Substitutions in a minibinder against the ADAMTS20 disintegrin domain

The target is the disintegrin domain of human ADAMTS20 (a disintegrin and metalloproteinase with thrombospondin motifs 20).

Target sequence: DEEIYNLPSELPGSRYDGNKQCELAFGPGSQMCPHINICMHLWCTSTEKLHKGCFTQHVPPADGTDCGPGMHCRHGLCVNKETETRPV

Starting minibinder: NHYILSKKERRTAVRKGIKRPRPLFLQDLREAGVDADKASDRTVRRYYEHIMGIPLKEVGLDDN

Predicted complex (target, then binder):
């Protein structure tokens, strides 16, 4: 019942960058597509689909995904790691 | 150029994704103190949800 509460202390996006998240979602060789607002939705290429372009499962990238110098995604928003996070 | 997966396509992708990187997931679960040798399918699906942010209900896995 409490298995999920023993999750790693690191945010998942720090362990799985955007490209790795895409590989989890769409298979080996998938890469995150470049977008200005990368924290809003995870957009990925796919080698399994016939169409070229970017695909999304309509969810944000994982919390902790890098979105700029000193910044990471949290709940779909790109925020400053130092002012938002209280790791103490 | 932007393609949003249908509900069925998301379900299929999630099911494939849970199985593809299972050894890596088992390593992460072990670090979290879960018995990774026999982690249930429910546990693996919840961990995938934690990483990918896809509620299990939206992909039809929370009731099955």
């Amino acid at each position: 019942d409490e298995e999920i509460y023993n999750l790693p202390s690191e945010l998942p996006g720090s362990r799985y960058d955007g490209n790795k998240q895409c590989e989890l979602a769409f298979g080996p060789g998938s890469q995150m597509c470049p977008h200005i607002n990368i924290c809003m939705h995870l957009w990925c290429t796919s080698t399994e689909k016939l169409h070229k372009g970017c695909f999304t499962q309509h969810v944000p990238p994982a919390d902790g995904t890098d979105c700029g110098p000193g910044m990471h995604c949290r709940h779909g928003l790109c925020v400053n790691k130092e002012t938002e996070t209280r790791p103490v | 150029n932007h393609y949003i997966l249908s509900k069925k396509e998301r379900r299929t992708a999630v099911r494939k994704g849970i199985k593809r990187p299972r050894p890596l997931f088992l390593q992460d679960l072990r670090e979290a103190g879960v018995d990774a040798d026999k982690a249930s399918d429910r546990t693996v699906r919840r961990y995938y949800e934690h990483i990918m942010g896809i509620p299990l209900k939206e992909v039809g896995l929370d009731d099955n």

Every structure and binding outcome here is computed rather than measured.

What, do Leu24→Phe and Met52→Thr do to binding? The binder's Leu24 rests on target Tyr16, and its Met52 on target Gln21, Leu24 and Ala25. Decline is the prediction, and the mutant cannot be placed reliably on the target. Threonine may be too short and polar to replace methionine, though the two effects are not separated.

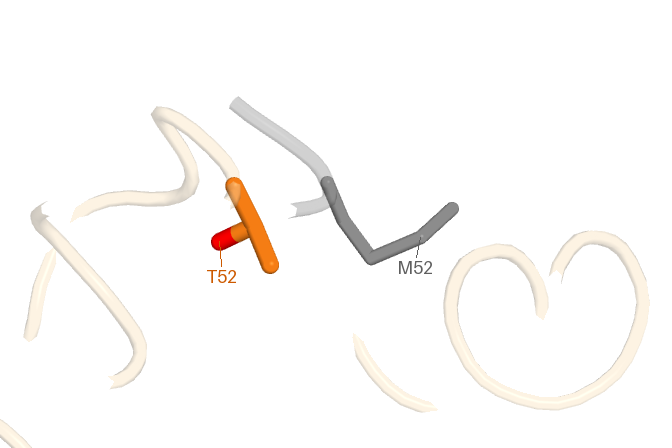
Met52→Thr with the old binder overlaid on the new pose, old side chain gray and new orange; target residues, blue when shown, are too distant to draw. Dashes in these pictures mark polar contacts in a single prediction; a bond that most other predictions lack is treated as absent in the text.

Do Arg10→Ser and His50→Ile weaken or strengthen the association? Arg10 lies against target Gln57, and His50 against target Leu7 and Pro12. They are predicted to weaken it, leaving no convincing complex. Losing either arginine's reach or histidine's flat ring could be responsible.

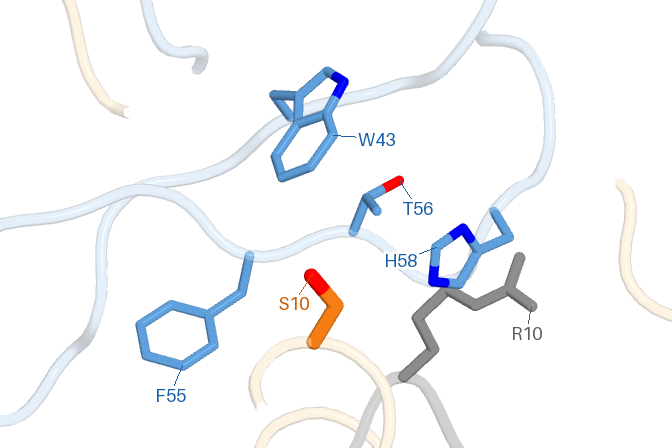
Arg10→Ser, with the old binder overlaid on the new pose, near target Trp43, Phe55, Thr56 and His58.

Would passing over Asp28→Glu mean missing a better binder? Asp28, in the first helix, forms a salt bridge with target Arg15 and a hydrogen bond with target Tyr16. No, predicted binding is about the same, so the parent sequence, the best design so far, stays. Glutamate keeps both bonds and also reaches target Pro8, suggesting that either acid can serve.

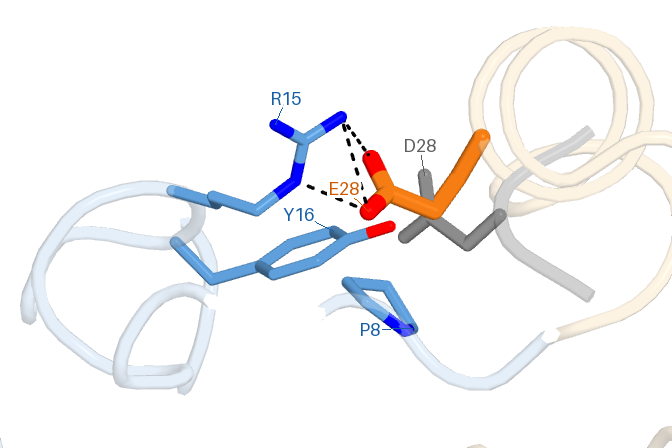
Asp28→Glu beside target Pro8, Arg15 and Tyr16.

Are Tyr3→Leu and Ser40→Met tolerated without loss of affinity? Tyr3 sits in a strand, pairing its backbone with target Cys54 and Thr56 and touching Phe55, while loop residue Ser40 has no steady partner. No, predicted affinity falls, and the binder's placement becomes uncertain. Leucine can make the same backbone bonds, so one possibility is that the aromatic ring helps seat the strand.

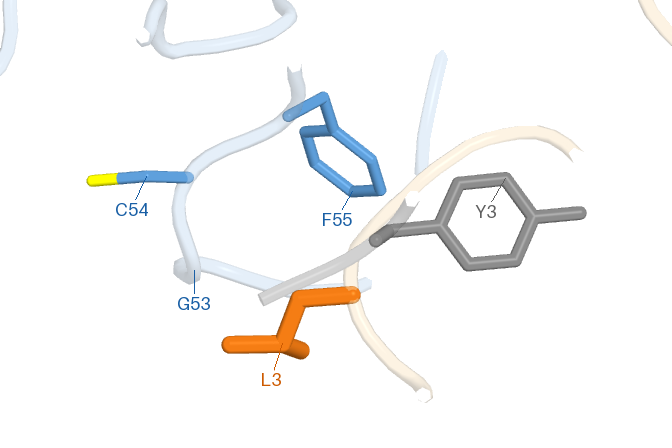
Tyr3→Leu beside target Gly53, Cys54 and Phe55.

Are Leu24→Glu and Phe25→Met likely to hurt the interaction? These first-helix neighbors touch target Tyr16 and target Leu24, respectively. Yes, they are expected to hurt it, and no dependable binding mode emerges. Adding a charge while removing a ring probably suits this hydrophobic patch poorly.

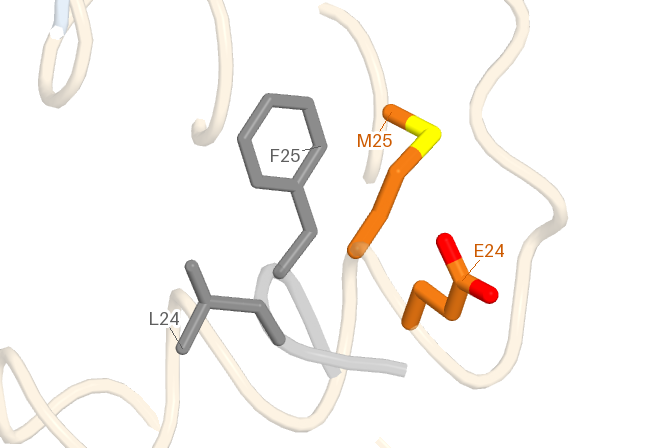
Leu24→Glu and Phe25→Met, with the old binder overlaid on the new pose and no target residue near enough to draw.

What effect does Val34→Phe have on binding? This loop valine only grazes target Glu3 and Asn6. Essentially none is predicted, and the starting design remains the parent sequence. The ring settles against target Glu3, but binder Leu5 loses its backbone bond to target Thr56, so gains and losses may cancel.

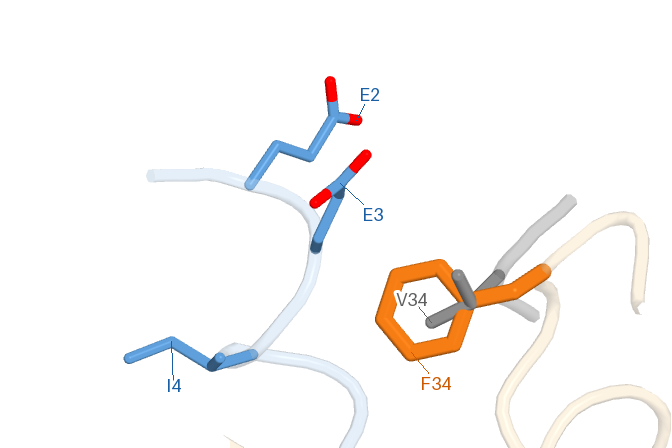
Val34→Phe, with the old binder overlaid on the new pose, near target Glu2, Glu3 and Ile4.

Do Pro21→Phe, Val34→Ile and His50→Tyr weaken or strengthen the association? Pro21 touches target Leu24, Val34 skims target Glu3 and Asn6, and His50 meets target Leu7 and Pro12. They strengthen it greatly in the prediction, and all three enter the parent sequence. Phe21 spans target Glu23 and Leu24, Tyr50 keeps histidine's partners, and Ile34 makes little contact. Replacing proline may steady the first helix, and larger rings may bury more surface, but no single substitution can take the credit.

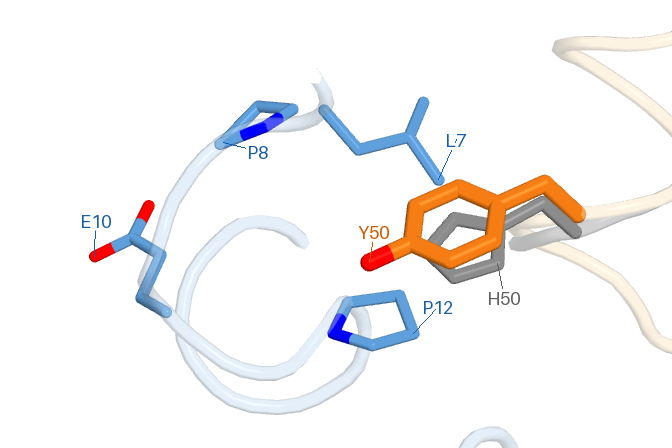
His50→Tyr beside target Leu7, Pro8, Glu10 and Pro12.

Would passing over Gly53→Lys mean missing a better binder? Gly53, in the loop after the second helix, just brushes target Val59. Yes, predicted binding is slightly better, and the lysine is carried forward. It lies along target Pro60 and Ala62 and forms a salt bridge with Asp63. Its long hydrocarbon stem and charged tip seem to match a nonpolar stretch that ends in an acid.

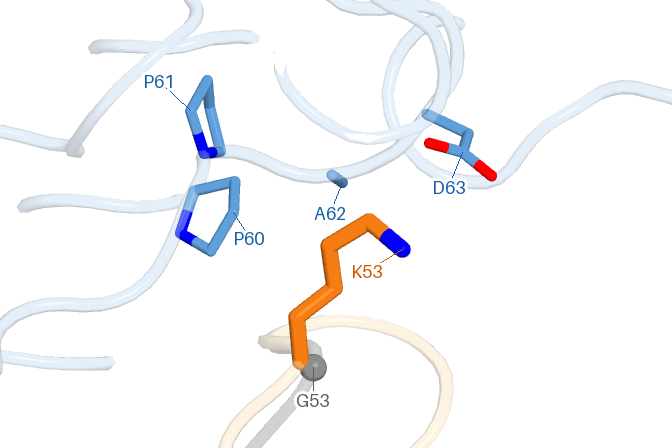
Gly53→Lys beside target Pro60, Pro61, Ala62 and Asp63.

Are Val14→Ile and Glu49→Met tolerated without loss of affinity? Val14 hardly reaches target Gln57, and Glu49 has no lasting target contact. Yes, predicted affinity is about unchanged, and the parent sequence stays. Neither new side chain engages the target any further, probably because both helical positions lie outside the main interface.

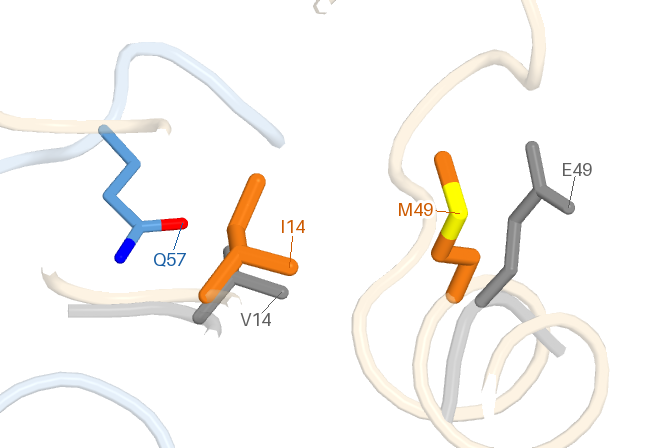
Val14→Ile and Glu49→Met, shown with target Gln57.

Are Asn1→Leu and Leu5→Trp likely to hurt the interaction? These residues flank the binder's strand and make backbone bonds with target Cys54 and Thr56, respectively, while Leu5 also nestles against target Phe26 and Phe55. Yes, the predicted damage is large, and no trustworthy complex forms. Tryptophan may be too bulky for leucine's place, although the substitution at position 1 could contribute.

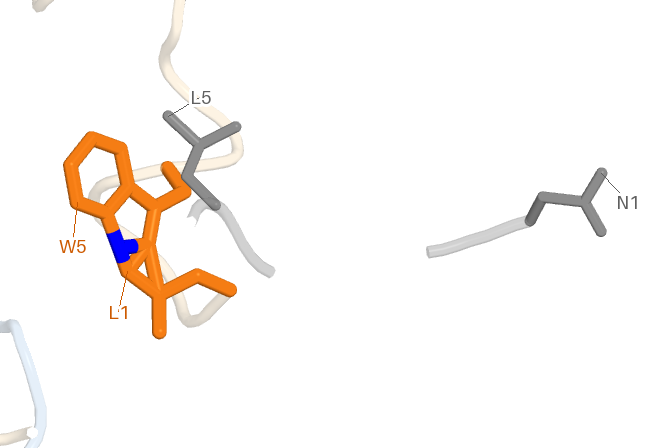
Leu5→Trp and Asn1→Leu, with the old binder overlaid on the new pose and no target residue within drawing range.

What, do Leu24→Phe and Asp28→Glu do to binding? In the current parent sequence, Leu24 only skims target Tyr16 and Lys20, while Asp28 bonds with target Arg15 and Tyr16. Improvement is the prediction, and both are kept. Phe24 fits against target Tyr16, Lys20 and Leu24, and Glu28 preserves the salt bridge and hydrogen bond.

Since Asp28→Glu was neutral alone, fuller packing by the ring is the likelier cause, though that test used an earlier parent sequence. The first mutant also carried Phe24, so its decline may reflect Met52→Thr or the different surrounding residues.

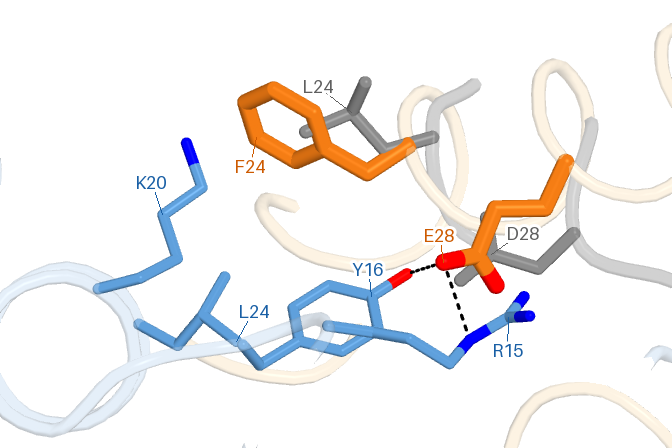
Asp28→Glu and Leu24→Phe beside target Arg15, Tyr16, Lys20 and Leu24.

Does Tyr48→Phe weaken or strengthen the association? Tyr48, in the second helix, leans on target Leu24. It is predicted to weaken it. Phe48 scarcely reaches that leucine, and binder Phe24 loses contact with target Tyr16. Only a hydroxyl has been removed, so that group may help position the ring. Tyr48 hydrogen-bonds to the backbone of target Leu24 in the starting design, though this bond is not evident in the parent sequence.

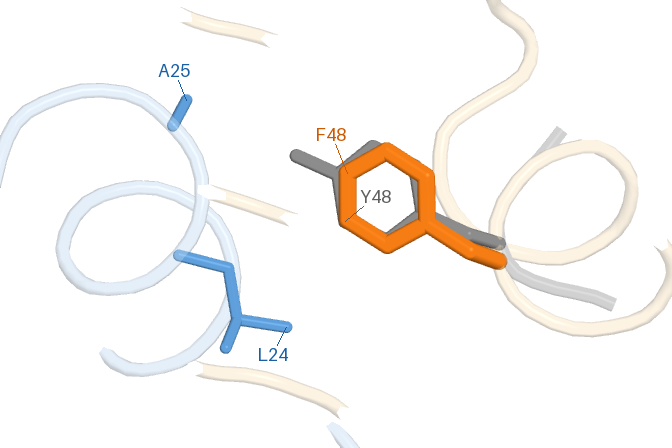
Tyr48→Phe beside target Leu24 and Ala25.

Would passing over Tyr47→Leu mean missing a better binder? Tyr47, also in the second helix, rests on target Leu7. No, predicted binding declines sharply. Leucine still touches target Leu7, so the local contacts do not explain the size of the loss. Elsewhere, binder Lys16 loses its salt bridge to target Glu48 and binder Arg20 lets go of target Leu24, hinting at a wider shift.

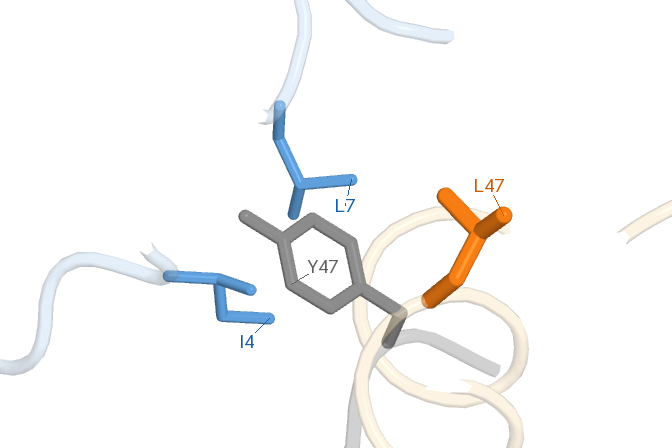
Tyr47→Leu beside target Ile4 and Leu7.

Are Lys53→Gly and Ile54→Leu tolerated without loss of affinity? Lys53 runs along target Pro60, Pro61 and Ala62 to pair with Asp63, and Ile54 touches target Gln57. No, predicted affinity drops. Leu54 keeps target Gln57 and adds Val59, but Gly53 gives up all of lysine's partners, which seems the likelier cause.

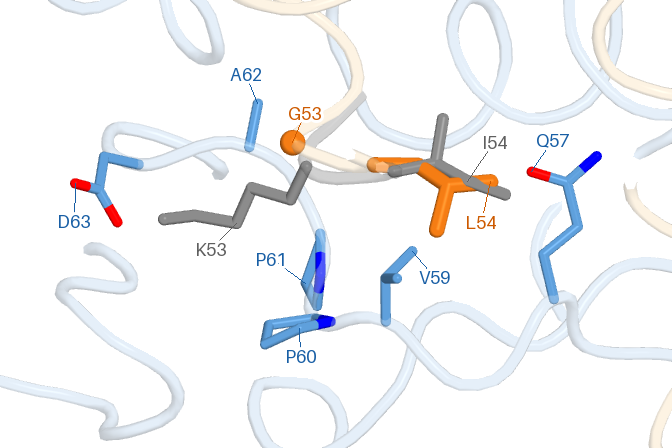
Lys53→Gly and Ile54→Leu beside target Gln57 and Val59 through Asp63.

Is Lys53→Gly alone likely to hurt the interaction? Here Ile54 stays, and only the lysine lying along target Pro60 through Asp63 changes. Yes, binding is expected to suffer. Glycine manages only a glancing contact with target Val59, supporting the idea that lysine's packing and salt bridge are useful.

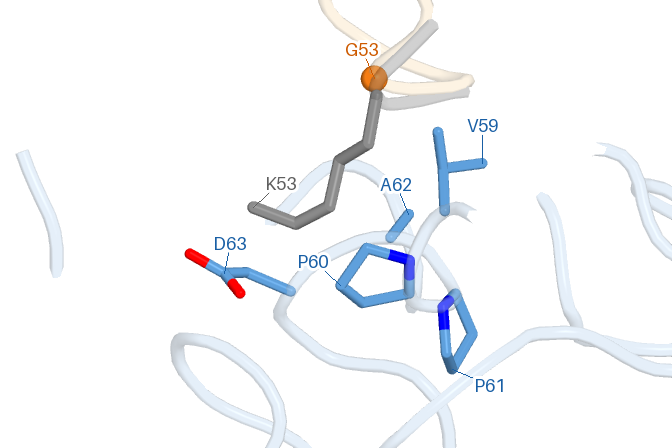
Lys53→Gly beside target Val59 through Asp63.

What effect do Ile34→Gln and Lys53→Gly together have on binding? Ile34 lightly brushes target Asn6 and Leu7, while Lys53 holds the target loop around Asp63. Essentially none is predicted, so the parent sequence stays. Gln34 lies against target Tyr5 and Asn6 and hydrogen-bonds to the latter's backbone. These contacts plausibly offset the missing lysine, though glutamine is not tested with Lys53 present.

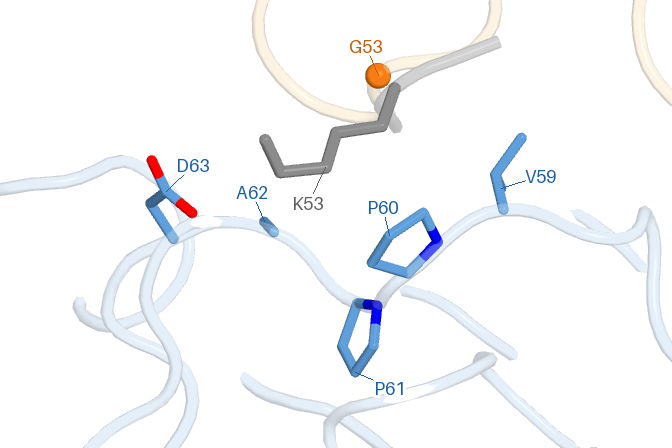
Lys53→Gly in the double mutant, beside target Val59 through Asp63.

The best design overall carries Pro21→Phe, Leu24→Phe, Asp28→Glu, Val34→Ile, His50→Tyr and Gly53→Lys. It is predicted to bind far better than the starting design, with a confidently modelled interface.

Final sequence: NHYILSKKERRTAVRKGIKRFRPFFLQELREAGIDADKASDRTVRRYYEYIMKIPLKEVGLDDN

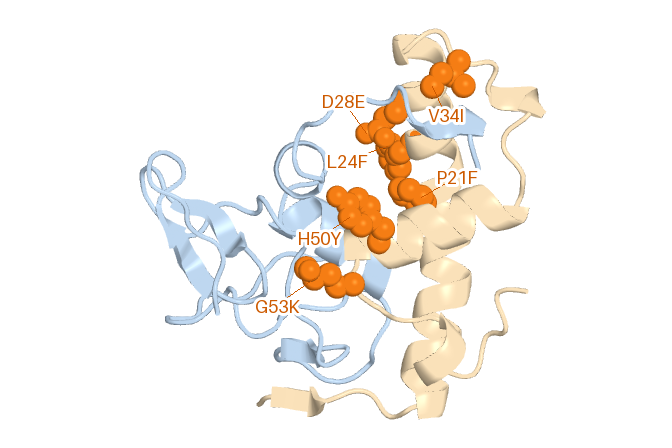
The whole final complex, with the target pale blue, the binder pale orange and side chains that differ from the start as orange spheres.

The predictions favor a binder whose first five residues pair their backbone with target Cys54 and Thr56, with Tyr3 and Leu5 against target Phe55. They also favor broad hydrophobic coverage of the target's helical face: Phe21 and Phe24 over target Tyr16 and Leu24, tyrosines at 47, 48 and 50 against target Leu7, Leu24 and Pro12, and Ile51 and Met52 alongside. Charges complete the fit, with either acid at binder position 28 for target Arg15 and lysine at 53 for target Asp63. Binder position 34 accepts varied side chains, and 14 and 49 tolerate the substitutions tried.

The clearest things to avoid in the binder, each tested alone, are leucine at 47, phenylalanine at 48 and glycine at 53. Paired substitutions argue less directly against leucine at 3, tryptophan at 5, an acid at 24, isoleucine at 50 and threonine at 52.